User: How can a binder cover a greasy patch while also satisfying the charges around it? My target is an archaeal HPt domain-containing protein.

Target sequence: MSDEFLRMARQEIQSELENLNKIFLSCVNDEQLSNRSVEIARHMHKIKGLAPMMGQEKMGEIAKISDMVVKHISSHGILKGAQGIILDAVKRMSSLCNGQTDIQVDDFKKHVMSTWPDIFEF

Starting minibinder: SERRRAFLRMRKLQRIAKRDKANAQVALAEAIRRGGEARREQRELRALLRKIEEFLARYDPYVRRDRAAEAADRRRRGQ

The predicted pose of the binder on its target:
Amino acid sequence: MSDEFLRMARQEIQSELENLNKIFLSCVNDEQLSNRSVEIARHMHKIKGLAPMMGQEKMGEIAKISDMVVKHISSHGILKGAQGIILDAVKRMSSLCNGQTDIQVDDFKKHVMSTWPDIFEF
Amino acid sequence: SERRRAFLRMRKLQRIAKRDKANAQVALAEAIRRGGEARREQRELRALLRKIEEFLARYDPYVRRDRAAEAADRRRRGQ
Repeated sequence: MSDEFLRMARQEIQSELENLNKIFLSCVNDEQLSNRSVEIARHMHKIKGLAPMMGQEKMGEIAKISDMVVKHISSHGILKGAQGIILDAVKRMSSLCNGQTDIQVDDFKKHVMSTWPDIFEF
Repeated sequence: SERRRAFLRMRKLQRIAKRDKANAQVALAEAIRRGGEARREQRELRALLRKIEEFLARYDPYVRRDRAAEAADRRRRGQ
């Protein structure tokens, strides 16, 4: 990808993460997560599409799983424990965006899939 | 509005990706003409083109989904 594309894609991802962080300032339980699930899904969907183009495959996987969780909430209602899990996802993606390379994605995926096996087909 | 500005930024990213695709296609054609001496370059350009094409395919439906989600939000708020 050109340097122009990479610069703009990075800026867009940073903007999406900033918006997610702002949401979680006021989103402190599963009910409040559910009330904002469509907005959160929109941010996750954008990160899911952009992150791989920058070589951020780990971030893309976290965003993909998080997008699936919050879309399920939008359709089926509150998932117990989802606020903590999606906040953890945002923190992991922010760390990856800041250049940390030791962020574990497999642990996050395993936790989500074991918590809600019915959402994810294996 | 912020949604419109975000839409315009994504449209610009889409246009830049289309330009980068065209440039990579030209570079790949040149590498093919050079034959075996450019095999690594051909492989890298093909991988890049696959990545760009996946992005463009996702973004066109992504743009449509963003508009659909916006319309759904309006319907929910209008209830």

Model: Methionine, phenylalanine and leucine lie here among acidic and basic side chains. Burying the former generally pays, while taking water from unpaired charges is costly. The structures and outcomes that follow are computed, and none is measured. Each variant is compared with the template, the best binder so far.

User: What do the binder edits E2→R, A17→S and K51→R do?

Model: On the binder's first helix, E2 grazes target N19 and A17 rests on target F5. On the second, K51 contacts target M53 and hydrogen-bonds to the target's P52 backbone. The variant is predicted to impair binding greatly. No reliable pose emerges; serine may be too polar beside F5.

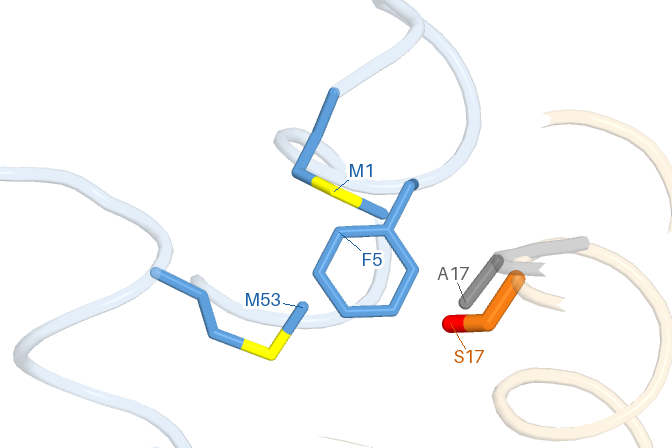
A17→S is shown near target M1, F5 and M53, with the old side chain gray, the new orange and target residues blue. Only one of the repeated predictions is pictured each time, with dashes for its possible hydrogen bonds; some don't hold up in repeat predictions, and the text doesn't count them.

User: And R3→Y, L13→Y and Y59→W?

Model: R3 sits near the like-charged target R42, L13 covers target F5, M8 and A9, and Y59 skims target G49 and L50. These edits are computed to be very unfavorable. Placement becomes uncertain, perhaps because of the added bulk.

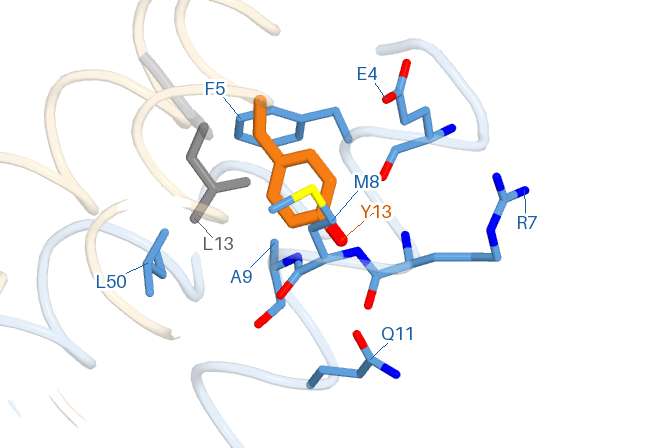
L13→Y is overlaid on the template's pose, near target F5, M8 and A9.

User: What about I16→M, R19→K and R58→F?

Model: I16 lies against target E4 and F5, R19 bonds with target S2 and E4, and R58 is near target K48. Binding is predicted to be severely impaired. With no dependable pose, the cause is unclear.

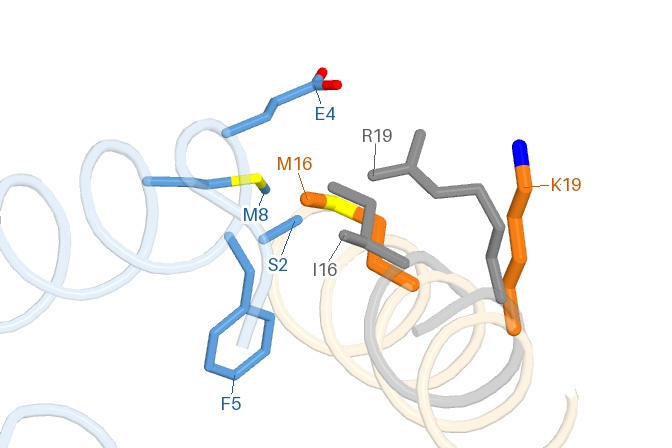
I16→M and R19→K appear with target S2, E4 and F5.

User: How do Y59→F and P61→D fare?

Model: On the second helix, Y59 only brushes the target and P61 has no lasting contact. The pair is predicted to improve binding greatly and enters the template. D61 meets target H45, while F59 has no steady partner. Binder R65 gains a salt bridge to target D67 and a hydrogen bond to the target's A41 backbone, though it nears target K71. Removing proline may regularize the helix, but neither edit is tested alone.

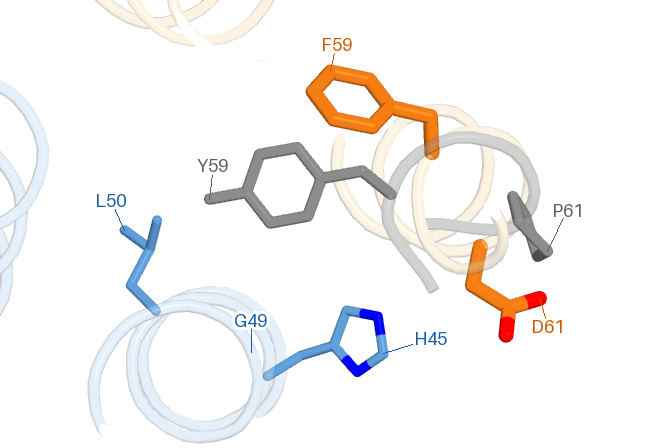
Y59→F and P61→D appear with target H45, G49 and L50.

User: What of R9→K, L48→R and R65→K?

Model: R9 pairs with target E12, L48 touches target M1, and R65 bridges to target D67. The result is computed to be strongly unfavorable. The binder finds no clear position; lysine may not reproduce arginine's bonds, or charge may suit M1 poorly.

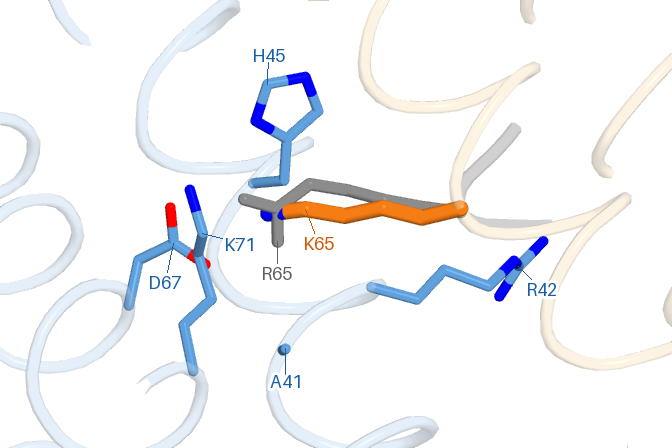
R65→K is overlaid on the template's pose, near target A41, H45 and D67.

User: And L13→V with D20→Y?

Model: L13 covers target F5, M8 and A9, while D20 touches target M1 and hydrogen-bonds to target S2. This is predicted to impair binding sharply, leaving the pose unresolved. Valine's shorter reach and the lost carboxylate are both plausible causes.

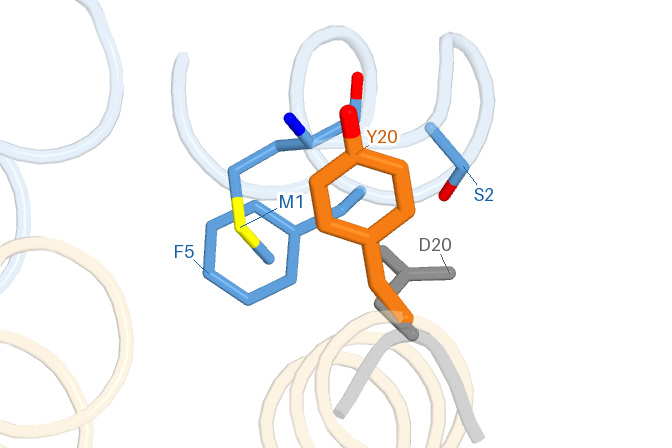
D20→Y is overlaid on the template's pose, near target M1, S2 and F5.

User: What happens with R3→Y, A17→I and R58→F?

Model: R3 neighbors target R42, A17 touches target F5, and R58 skims target H45, K48 and G49. The variant is computed to be favorable and becomes the template. Y3 has no stable contact, I17 reaches target M1 as well as F5, and F58 lies on target H45, G49 and M53. Binder D20 and L48 release target M1. Less repulsion and more nonpolar packing probably help, though the credit cannot be divided.

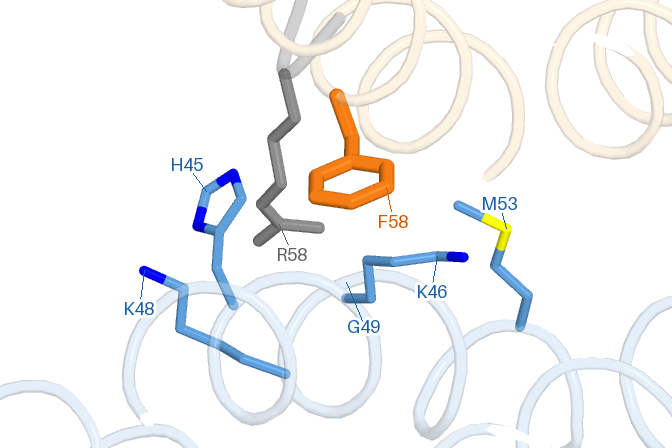
R58→F appears with target H45, G49 and M53.

User: How about M10→L, R19→M and R65→Q?

Model: M10 spans target E12, K46 and L50, R19 bonds with target S2 and E4, and R65 leans on target H45. Together the edits are predicted to impair binding markedly. Q65 gains a hydrogen bond to target K71, but L10 keeps only K46 and M19 disengages. The lost packing and salt bridge likely outweigh the gain.

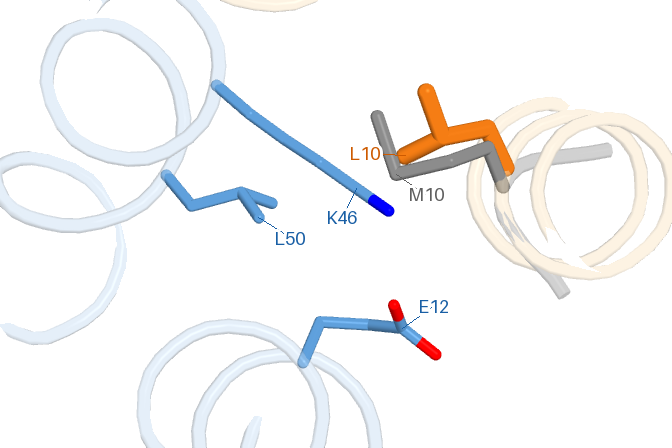
M10→L appears with target E12, K46 and L50.

User: And M10→E, K12→W and I16→L?

Model: M10 has those same partners, K12 touches target M8, and I16 meets target E4 and F5. This set is computed to be highly unfavorable. W12 and L16 preserve their contacts. E10 pairs with target K46 but abandons L50 and approaches target E12 and E16, suggesting repulsion where there was packing.

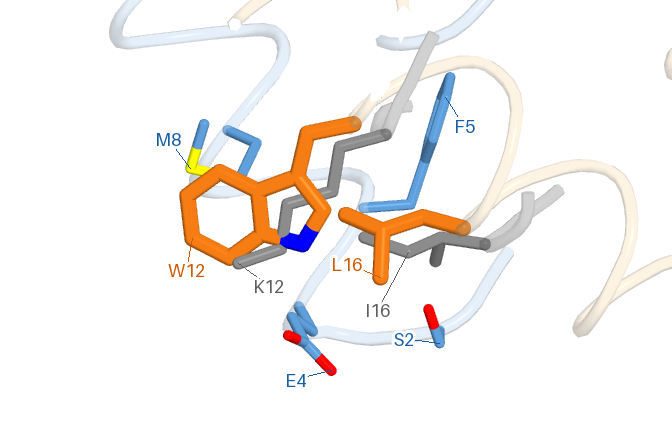
I16→L and K12→W appear with target E4, F5 and M8.

User: What do R9→D, L13→Y and I17→M do?

Model: R9 bridges to target E12, L13 covers target F5, M8 and A9, and I17 touches target M1 and F5. Predicted binding is greatly impaired. M17 keeps both partners and Y13 adds contacts, including a hydrogen bond to the target's M8 backbone. However, D9 faces E12 with a like charge, a probable penalty.

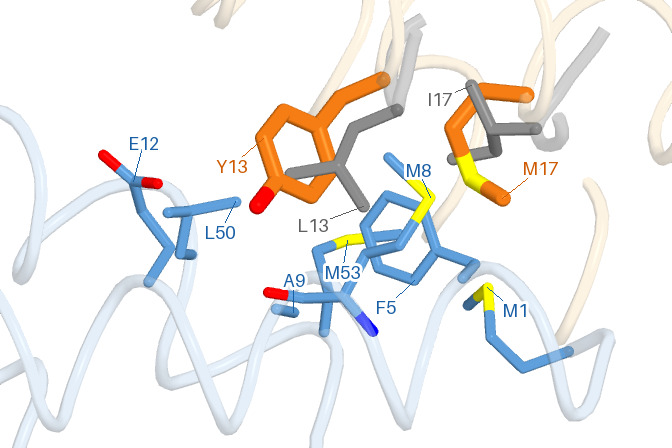
L13→Y and I17→M appear with target M1, F5, M8 and E12.

User: What about L13→F, L48→K and Y62→R?

Model: L13 sits on the patch around target F5, L48 grazes target M1, and Y62 rests against target K46. The combination is computed to be very unfavorable. No trustworthy pose results; F13 might crowd the patch, or R62 repel K46.

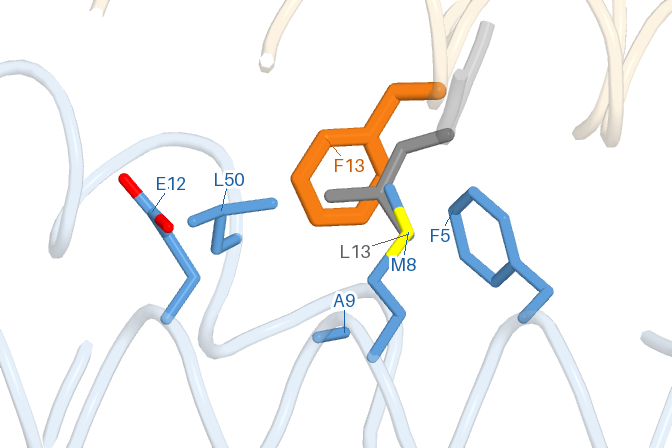
L13→F appears with target F5, M8 and A9.

User: And L48→M with F55→E?

Model: L48 brushes target M1, and F55 covers target M1, P52 and M53. These edits are predicted to impair binding severely. The arrangement is uncertain, but a carboxylate among nonpolar groups is probably costly.

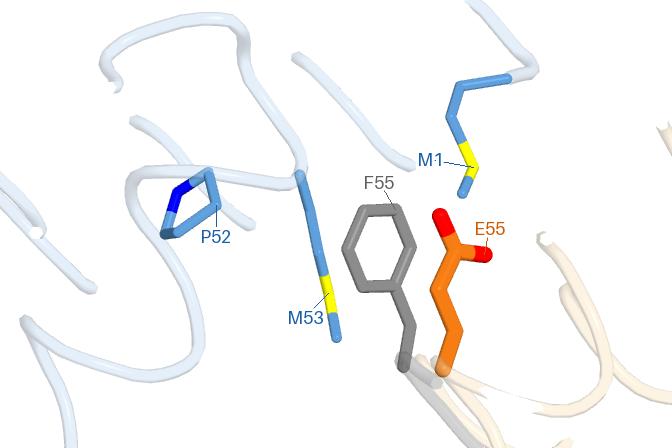
F55→E appears with target M1, P52 and M53.

User: How do R19→Y, D20→A and F58→L fare?

Model: R19 pairs with target E4 and, like D20, bonds to target S2. F58 covers target H45, G49 and M53. The computed effect is strongly unfavorable, with no settled pose. Losing the polar bonds, the ring or both could explain it.

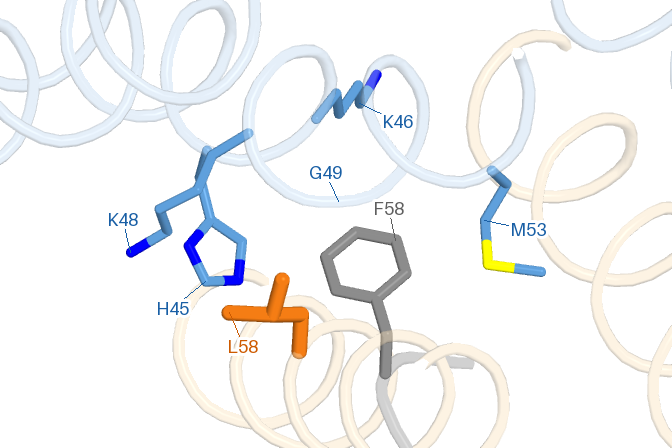
F58→L appears with target H45, G49 and M53.

User: What of I16→T and F55→Y?

Model: I16 meets target E4 and F5, and F55 meets target M1, P52 and M53. Binding is predicted to be heavily impaired. The binder cannot be placed reliably; each edit adds a hydroxyl that may resist burial.

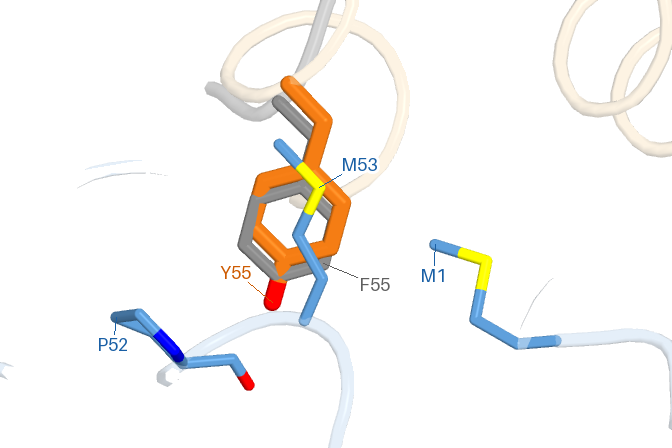
F55→Y appears with target M1, P52 and M53.

User: And Y3→R, F55→L and D66→E?

Model: Y3 and D66 lack steady partners, while F55 covers target M1, P52 and M53. The variant is predicted to improve binding and becomes the template. L55 contacts target M1, F5 and M53, and binder F58 trades target M53 for K46 and L50. R3 lies against target R42 despite their like charges, and E66 grazes it. The smaller leucine may let the second helix settle better, though the other edits could contribute.

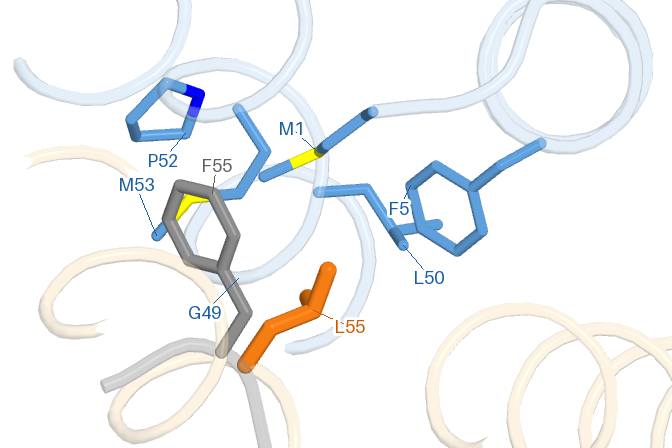
F55→L appears with target M1, F5 and M53.

User: What happens with L13→Q and F58→I?

Model: L13 covers target F5, M8 and A9, and F58 spans target H45, K46, G49 and L50. The pair is computed to be highly unfavorable. No convincing pose forms; glutamine may be too polar, and isoleucine may poorly replace a flat ring over glycine.

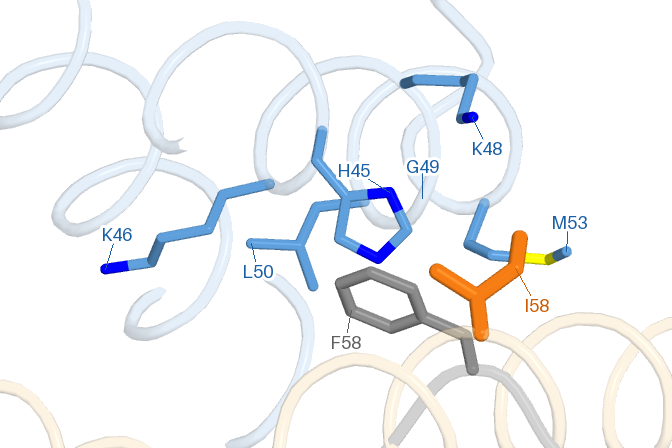
F58→I is overlaid on the template's pose, near target H45, G49 and L50.

User: How about E2→H, A6→K and R9→H?

Model: E2 skims target S15 and N19, A6 skims target E12 and K46, and R9 bridges to E12. This is predicted to impair binding greatly. H2 is unengaged, H9 hydrogen-bonds to target E12, and K6 bonds with target E12, S15 and E16. These gains do not explain the outcome, though losing arginine's salt bridge might.

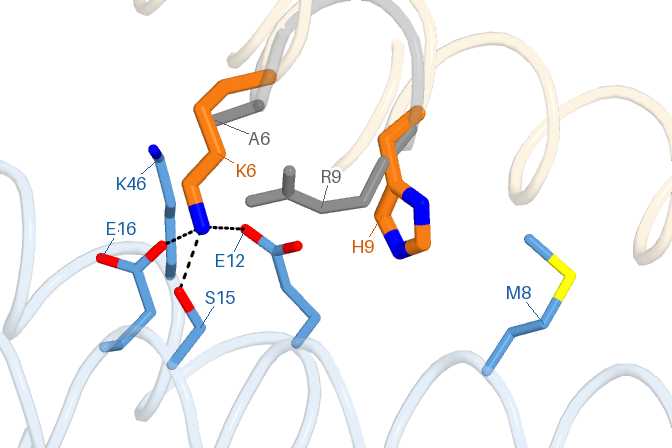
A6→K and R9→H appear with target E12, S15 and E16.

User: And A6→E, I17→A and A38→G?

Model: A6 brushes target E12 and K46, I17 touches target M1 and F5, and A38 has no regular contact. Predicted binding is essentially unchanged, so the template stays. E6 bridges to target R42 and K46 but nears target E16, while A17 loses M1. Gains and losses may cancel.

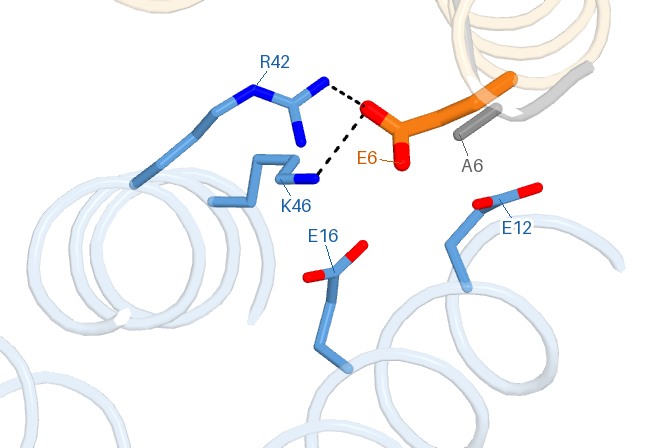
A6→E appears with target E16, R42 and K46.

User: Which design is best overall?

Model: The one carrying A17→I, F55→L, R58→F, Y59→F, P61→D and D66→E, with R3 restored. It is predicted to bind far better than the start, through a confidently modelled interface.

Its sequence: SERRRAFLRMRKLQRIIKRDKANAQVALAEAIRRGGEARREQRELRALLRKIEELLAFFDDYVRRERAAEAADRRRRGQ

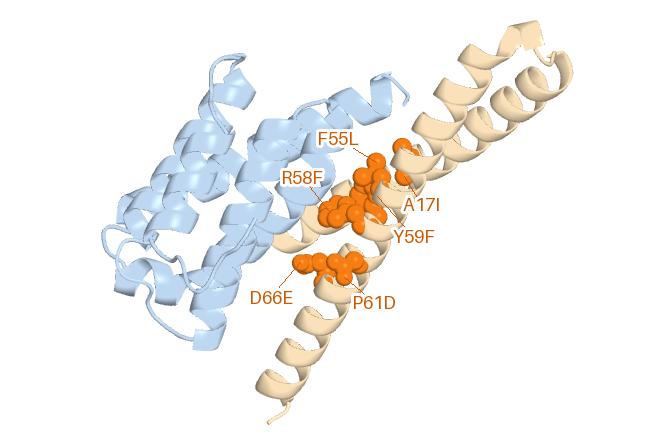
The whole complex shows the target in pale blue and the binder in pale orange, with side chains that differ from the start as orange spheres.

User: What does this target want from a binder?

Model: The predictions favor a nonpolar center, although grouped edits make each preference an inference. Binder L13, I16, I17 and L55 supply aliphatic side chains around target F5, with alanine tolerated at 17 in one combination. Flexible M10 and aromatic F58 and F59 cover target L50, with F58 also lying over target G49.

At the edges, they favor R9 and R19 paired with target E12 and E4, D20 hydrogen-bonded to target S2, and D61 in place of proline beside target H45. They disfavor variants with rings or polar groups at binder position 13, acid at 9 or 10, or a hydroxyl or charge at 55, as well as those that give up the edge salt bridges.